The starting design was an antibody Fv that sat against a helix and neighbouring loops of its target, the protein with UniProt accession Q0ATU2. All structures, and the effect of each sequence change, were inferred by computation rather than measured.

Target sequence: MLDKKARIRTSREYRNVFEKGKRLSGRFLIIYYVENALDNNRFGFITNKKIGMAVIRNRIKRQLRAIVREYQGQVKNKHDIVLVARAGIGKSSFEGMEKDYIAIMKKAGLFARNANKID

Starting design: VH: EVQLVESGGGLVQPGGSLRLSCAASGFTVSDNYMNWVRQAPGKGLEWVSIIYRRGSTDYASWAKGRFTISRDNSKNTLYLQMNSLRAEDTAVYYCAREYGSWEYYFDYWGQGTLVTVSS VL: AYDMTQSPSTLSASVGDRVTITCQASQSIDSWLAWYQQKPGKAPKLLIHKASSLESGVPSRFKGSGSGTEFTLTISSLQPDDFATYYCQQYDSWSGEAYTFGGGTKVEIK

Predicted starting complex, target first:
Amino acid sequence: MLDKKARIRTSREYRNVFEKGKRLSGRFLIIYYVENALDNNRFGFITNKKIGMAVIRNRIKRQLRAIVREYQGQVKNKHDIVLVARAGIGKSSFEGMEKDYIAIMKKAGLFARNANKID
Amino acid sequence: EVQLVESGGGLVQPGGSLRLSCAASGFTVSDNYMNWVRQAPGKGLEWVSIIYRRGSTDYASWAKGRFTISRDNSKNTLYLQMNSLRAEDTAVYYCAREYGSWEYYFDYWGQGTLVTVSS
Amino acid sequence: AYDMTQSPSTLSASVGDRVTITCQASQSIDSWLAWYQQKPGKAPKLLIHKASSLESGVPSRFKGSGSGTEFTLTISSLQPDDFATYYCQQYDSWSGEAYTFGGGTKVEIK
Repeated sequence: MLDKKARIRTSREYRNVFEKGKRLSGRFLIIYYVENALDNNRFGFITNKKIGMAVIRNRIKRQLRAIVREYQGQVKNKHDIVLVARAGIGKSSFEGMEKDYIAIMKKAGLFARNANKID
Repeated sequence: EVQLVESGGGLVQPGGSLRLSCAASGFTVSDNYMNWVRQAPGKGLEWVSIIYRRGSTDYASWAKGRFTISRDNSKNTLYLQMNSLRAEDTAVYYCAREYGSWEYYFDYWGQGTLVTVSS
Repeated sequence: AYDMTQSPSTLSASVGDRVTITCQASQSIDSWLAWYQQKPGKAPKLLIHKASSLESGVPSRFKGSGSGTEFTLTISSLQPDDFATYYCQQYDSWSGEAYTFGGGTKVEIK
């Protein structure tokens, strides 16, 4: 899925994004994002138990990882980005999640200008 | 020139069914996010449903399970199947094209078709 | 939940008047707001997106402004063609629902 280098792995790394990052809400997602000191981006994913049973949370994580992988080449480098699933995300279709991700990332200014495969 | 023409409205009894059509011209329905929006007499606008470019669908919570959005790409036509109709579903129903791929506003609307649910 | 409150609900004005319509969000929506015009028996027509960006073909007497929680639509010199109902719509984001419209402002001939 995502390369090991592209993953936020530790509680300290997650806490840094939540404490120092900017927050932007979408329809089904919230992102927190902050510049990092690396050459690359790192992504983290949060699904809490309010979203549903473990099967549902695992499906949502897989769908979000697939979306991030699809567009990762278009994301400006040097950012740590945490995607937090909102409680209603389980009712969204995959394309609804994808549209929300694109909208949030564009509103945050995190897509590179000429690399956007969505008009 | 972009045109959207709704049809299929009429008088129906509570519990009944009705299928609305929206014929599109000047653009391809499957290249766009297409929506239904309704307006009860003397009231404001209320979003109903979306069909995404790859055919996924999402609904307002009150419509899910009763209403089904679909399309026929060979006819360039959007549909709304409405089942188990109630008096509060009485409204003018519009089809609307969403601008672009990541914004949530409507650049073109049809003229609407009236659905009256009455004993 | 992001509620959109429009005021006034009805406004009486004469041709040539300056008209101002207000839309208020319950939480900040930055600049992600659209304005629509709807004439009786007709579909809504998009006037403005992103709070202040005028759509092609819309007369320059229409101006949108604001950000955060308070937005205005101003018609600098009301014309006969402008007697209609105006709706705002937020398109930022919010919990559980999409495409939230204001209740509308009807602009009537005095």

Numbering is sequential along each chain, not by an antibody scheme. Heavy-chain CDR-H2 gripped target Glu95, CDR-H3 lay along the helix from target Lys99 to Lys107, and the light chain met target Ser25, Gly26 and Lys107.

The first variant, heavy-chain Ser101Gly with light-chain Trp94Tyr, was computed to be unfavorable. In CDR-H3, Ser101 had hydrogen-bonded to target Asp119 through both side chain and backbone, whereas glycine only grazed target Lys99. Either aromatic residue in CDR-L3 merely brushed the target, so the lost bonds are the likelier cause.

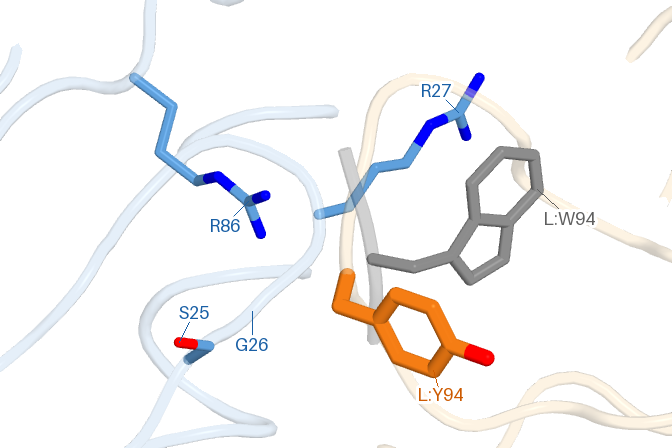
Light-chain Trp94Tyr, with the old side chain gray, the new one orange, and target Ser25, Gly26, Arg27 and Arg86 blue. Dashes in these pictures mark polar contacts in a single prediction; some don't hold up in repeat predictions, and the text doesn't count them.

With heavy-chain Gly100Asp and light-chain Trp94Tyr, predicted binding was sharply reduced. Gly100 in CDR-H3 had lain just within reach of target Asp119, so an added carboxylate may have been repelled, but the complex could not be modelled reliably enough to check.

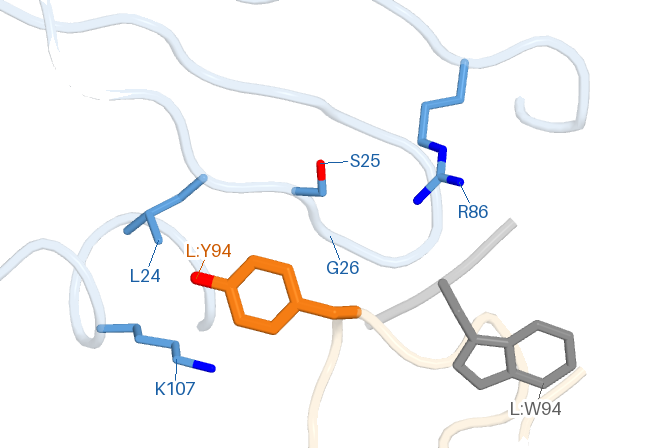
Light-chain Trp94Tyr with target Leu24, Ser25, Gly26, Arg86 and Lys107.

Light-chain Lys50Ala/Trp94Tyr made the modelled interface deteriorate greatly, and no dependable binding position emerged. Lys50 in CDR-L2 had made no steady contact and Trp94 only glancing ones, so the contacts do not explain the loss.

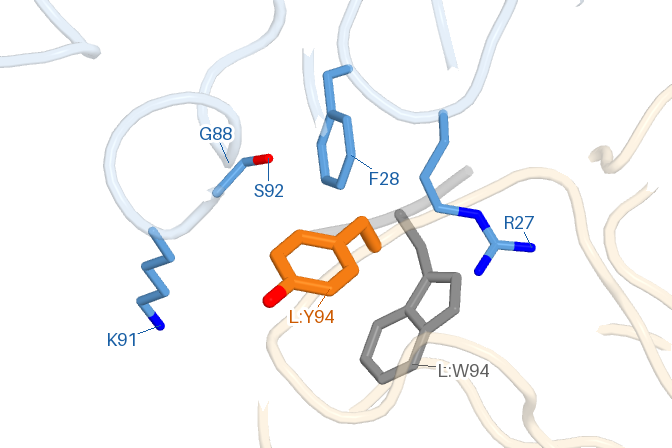
Light-chain Trp94Tyr near target Arg27, Phe28, Gly88, Lys91 and Ser92, with the old binder overlaid on the new pose.

Heavy-chain Asp58Glu with light-chain Lys50Asp improved predicted binding, and both were carried forward. Asp58 in CDR-H2 had hydrogen-bonded to target Ser93; the longer glutamate formed a salt bridge with target Arg27. Light-chain Asp50 paired with target Lys107, where the lysine had found no partner. The pose shifted, bringing heavy-chain Tyr104 against target Arg27 and Asp100. Matching these basic residues with acids probably helped, though neither substitution was tested alone.

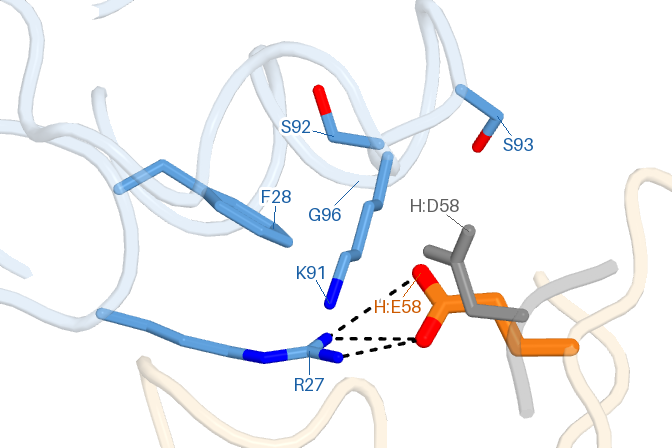
Heavy-chain Asp58Glu with target Arg27, Phe28, Ser92 and Ser93.

Heavy-chain Arg54Met was computed to be strongly unfavorable against the new best design so far. The CDR-H2 arginine had rested on target Glu95, bonded to it through the backbone and formed a salt bridge with target Glu98. Methionine keeps a long side chain but no charge, and it gave no trustworthy pose, suggesting that this acidic patch needs a positive partner.

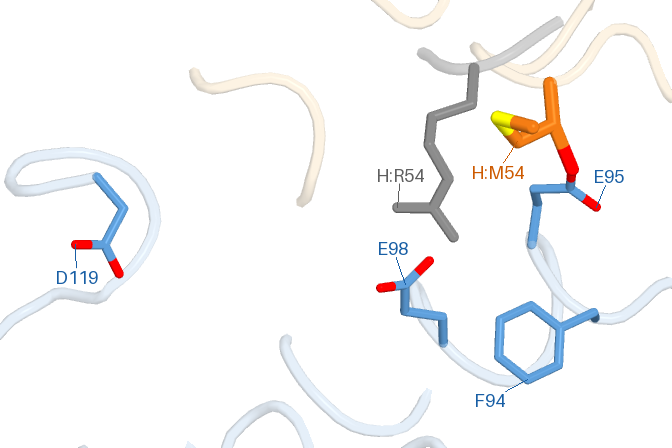
Heavy-chain Arg54Met with target Phe94, Glu95, Glu98 and Asp119.

Under light-chain Ser93Asp/Trp94Tyr, the modelled interface deteriorated severely. The original CDR-L3 residues had packed against target Arg27 and Ala87, respectively. Their replacements could not be placed with confidence, leaving the cause unclear.

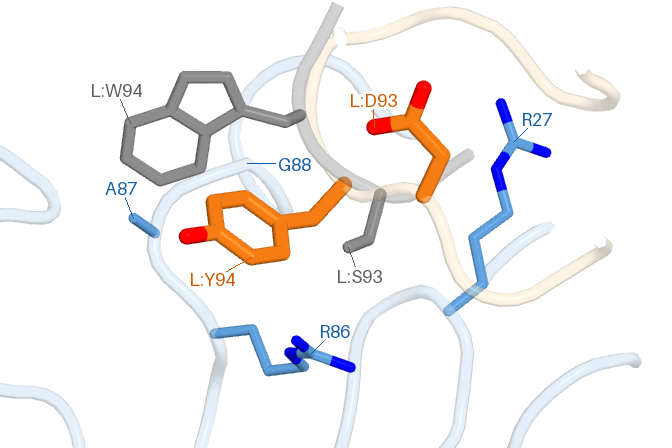
Light-chain Ser93Asp/Trp94Tyr with target Arg27, Arg86, Ala87 and Gly88.

Heavy-chain Gly100Ser/Glu103Trp was computed to be favorable and became the best design so far. Glu103 in CDR-H3 had bonded to target Lys99 only through its backbone, while tryptophan laid its broad ring against target Lys99, Ile102 and Ala103. Neighbouring heavy-chain Trp102 lost its contact with that alanine. Neither glycine nor serine at position 100 touched the target steadily. The gain could have come from the new packing or from serine's effect on loop shape.

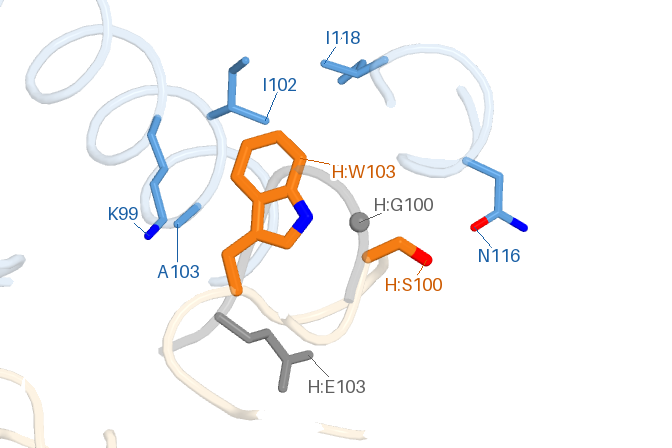
Heavy-chain Gly100Ser/Glu103Trp with target Lys99, Ile102, Ala103, Asn116 and Ile118.

Heavy-chain Tyr99Gly with light-chain Ser93Glu/Trp94Phe left predicted binding essentially unchanged, and none was kept. Heavy-chain position 99 in CDR-H3 had no stable contact either way. Light-chain residue 93 exchanged packing on target Arg27 for a salt bridge with target Arg86, while the smaller Phe94 scarcely reached target Ala87. Gains and losses may have cancelled.

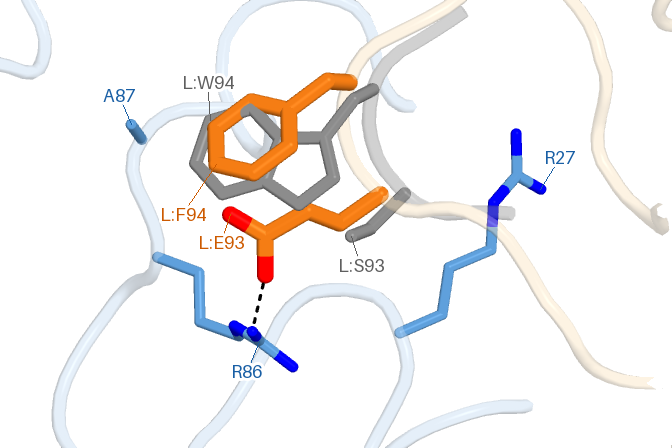
Light-chain Ser93Glu/Trp94Phe with target Arg27, Arg86 and Ala87.

On its own, light-chain Trp94Tyr was computed to be about neutral and was not retained. Packing against target Ala87 gave way to a backbone hydrogen bond with target Lys91. This hints that the earlier losses involving Trp94Tyr owed more to its companion substitutions, although the backgrounds differed.

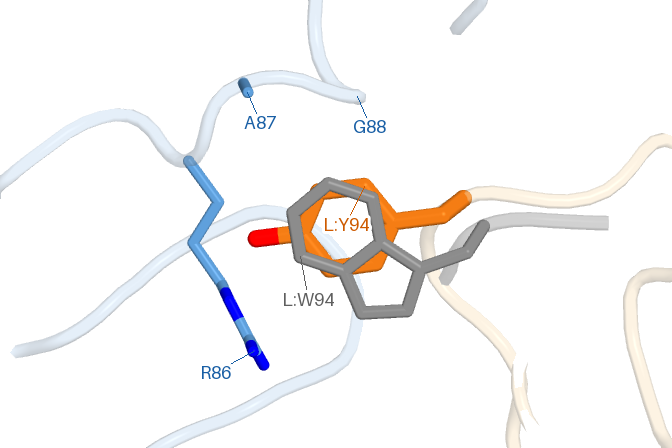
Light-chain Trp94Tyr with target Arg86, Ala87 and Gly88.

Light-chain Tyr91Trp made little difference to the modelled interface, so the best design so far stood. Both CDR-L3 rings lay against target Gly26 and Arg27, but tryptophan lacked the tyrosine's hydrogen bond to the Gly26 backbone. Aromatic packing seemed to matter more here than that bond.

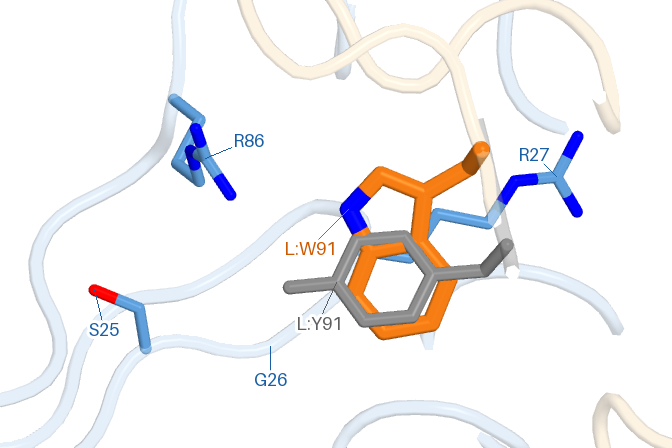
Light-chain Tyr91Trp with target Ser25, Gly26, Arg27 and Arg86.

After heavy-chain Tyr52Gln/Arg53Ile, predicted binding was greatly reduced. In CDR-H2, Tyr52 had covered target Glu95, Gly96 and Lys99, and Arg53 had hydrogen-bonded to the backbone of target Ile118. The antibody adopted a different pose, with glutamine skimming target Glu70 and isoleucine holding nothing. Losing the ring, the arginine or both probably removed an anchor.

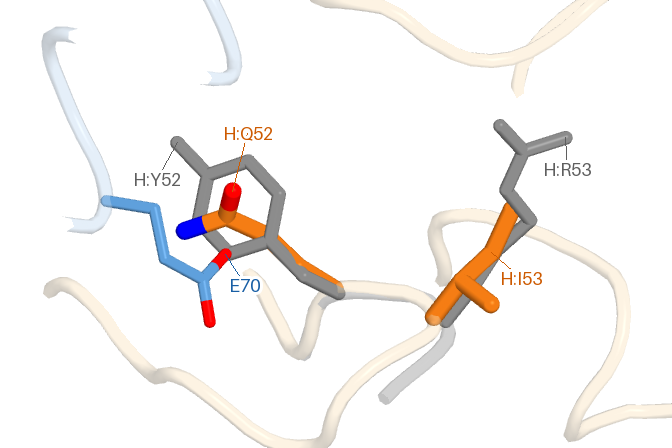
Heavy-chain Tyr52Gln/Arg53Ile and target Glu70, with the old binder overlaid on the new pose.

Heavy-chain Trp103Glu, a reversion, together with light-chain Tyr91Trp improved the modelled interface slightly, and both were kept. Glu103 gave up the ring's packing on the helix and regained its backbone bond to target Lys99, while Trp91 lay on target Gly26 and Arg27. The pose shifted, letting heavy-chain Tyr52 hydrogen-bond to target Arg27 and heavy-chain Glu58 to target Ser92 and Ser93. These bonds may account for the small gain, and a large ring at heavy-chain position 103 appeared dispensable.

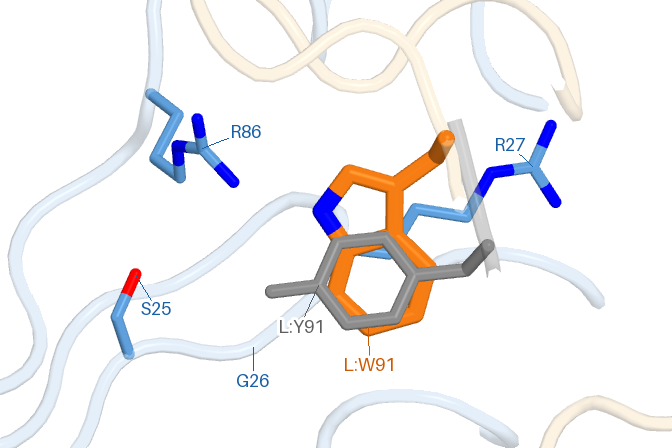
Light-chain Tyr91Trp beside target Ser25, Gly26, Arg27 and Arg86.

Heavy-chain Ser101Glu with light-chain Trp94Tyr reduced predicted binding. The serine's hydrogen bond to target Asp119 was replaced by two negative charges close together, a likely penalty. Tyr94 packed against target Ala87, where tryptophan had only grazed target Arg86, but this apparently did not compensate.

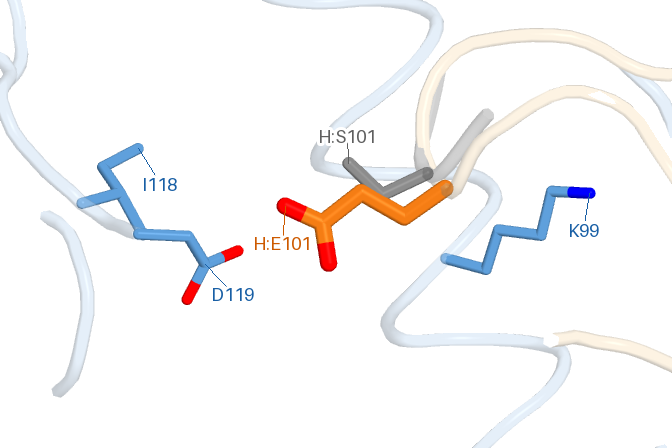
Heavy-chain Ser101Glu with target Lys99, Ile118 and Asp119.

Heavy-chain Ser101Glu alone was also computed to be unfavorable. Here glutamate rested on target Ile118, the bond to target Asp119 was again lost, and heavy-chain Asp31 came close to that acid. Heavy-chain Glu58 also lost its bonds to target Ser92 and Ser93. Taken with the glycine variant, this suggests that the site suits a small hydrogen-bond donor.

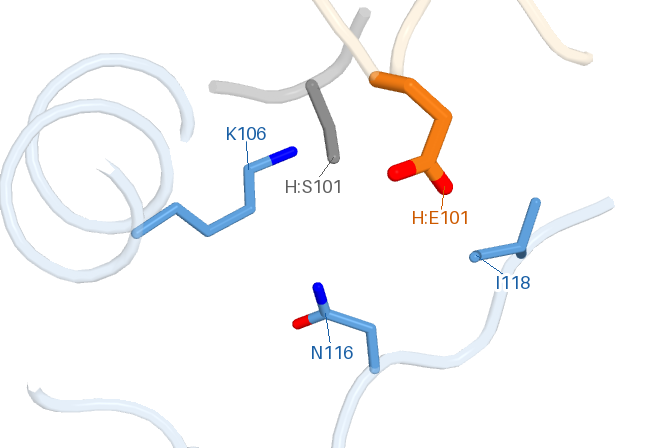
Heavy-chain Ser101Glu near target Lys106, Asn116 and Ile118, with the old binder overlaid on the new pose.

With light-chain Ser93Glu/Trp94Tyr, predicted binding was about unchanged, and the pair was not adopted. Residue 93 kept its bond to target Arg86, which ran through the binder's backbone and so needed no particular side chain. Residue 94 stayed at the fringe of the interface.

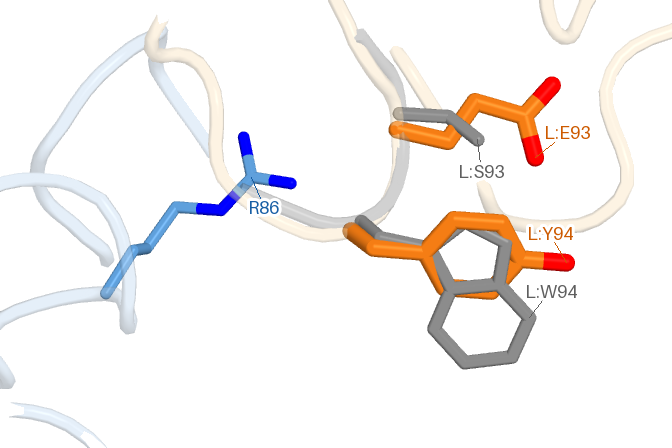
Light-chain Ser93Glu/Trp94Tyr with target Arg86.

The best design overall carried heavy-chain Asp58Glu/Gly100Ser and light-chain Lys50Asp/Tyr91Trp. Its predicted binding was much improved over the start, and its interface was modelled with confidence.

Final design: VH: EVQLVESGGGLVQPGGSLRLSCAASGFTVSDNYMNWVRQAPGKGLEWVSIIYRRGSTEYASWAKGRFTISRDNSKNTLYLQMNSLRAEDTAVYYCAREYSSWEYYFDYWGQGTLVTVSS VL: AYDMTQSPSTLSASVGDRVTITCQASQSIDSWLAWYQQKPGKAPKLLIHDASSLESGVPSRFKGSGSGTEFTLTISSLQPDDFATYYCQQWDSWSGEAYTFGGGTKVEIK

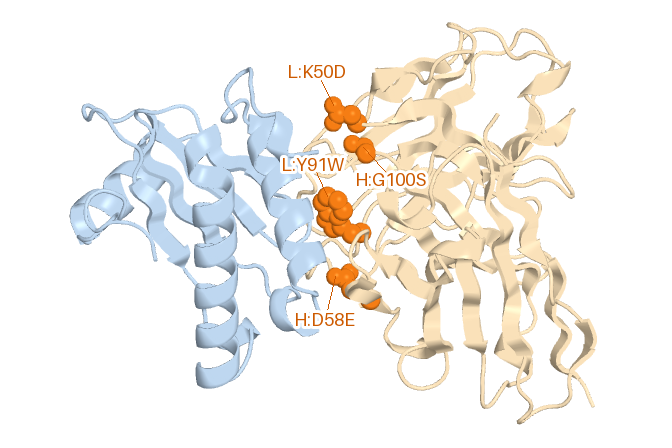
The final complex, with the target pale blue, the binder pale orange and side chains that differ from the start as orange spheres.

Against this target, the predictions favor charges matched patch by patch: heavy-chain Arg54 facing target Glu95 and Glu98, and acids at heavy-chain 58, heavy-chain 98 and light-chain 50 facing target Arg27, Lys99 and Lys107, respectively. Aromatic residues supply much of the modelled packing, with heavy-chain Tyr33, Tyr52, Trp102 and Tyr104 and light-chain Trp32 along the helix, although of these only Tyr52 was varied. Tyrosine or tryptophan at light-chain 91 covers target Gly26 and Arg27, and serines suit heavy-chain 100 and 101.

The predictions argue against removing the charge of heavy-chain Arg54, replacing heavy-chain Tyr52 and Arg53 together, or placing acids at heavy-chain 100 or 101 near target Asp119. Light-chain 93 and 94 offered no computed gain: glutamate at the former and other aromatics at the latter were tolerated, but Ser93Asp/Trp94Tyr is a combination to avoid, as is light-chain Lys50Ala/Trp94Tyr.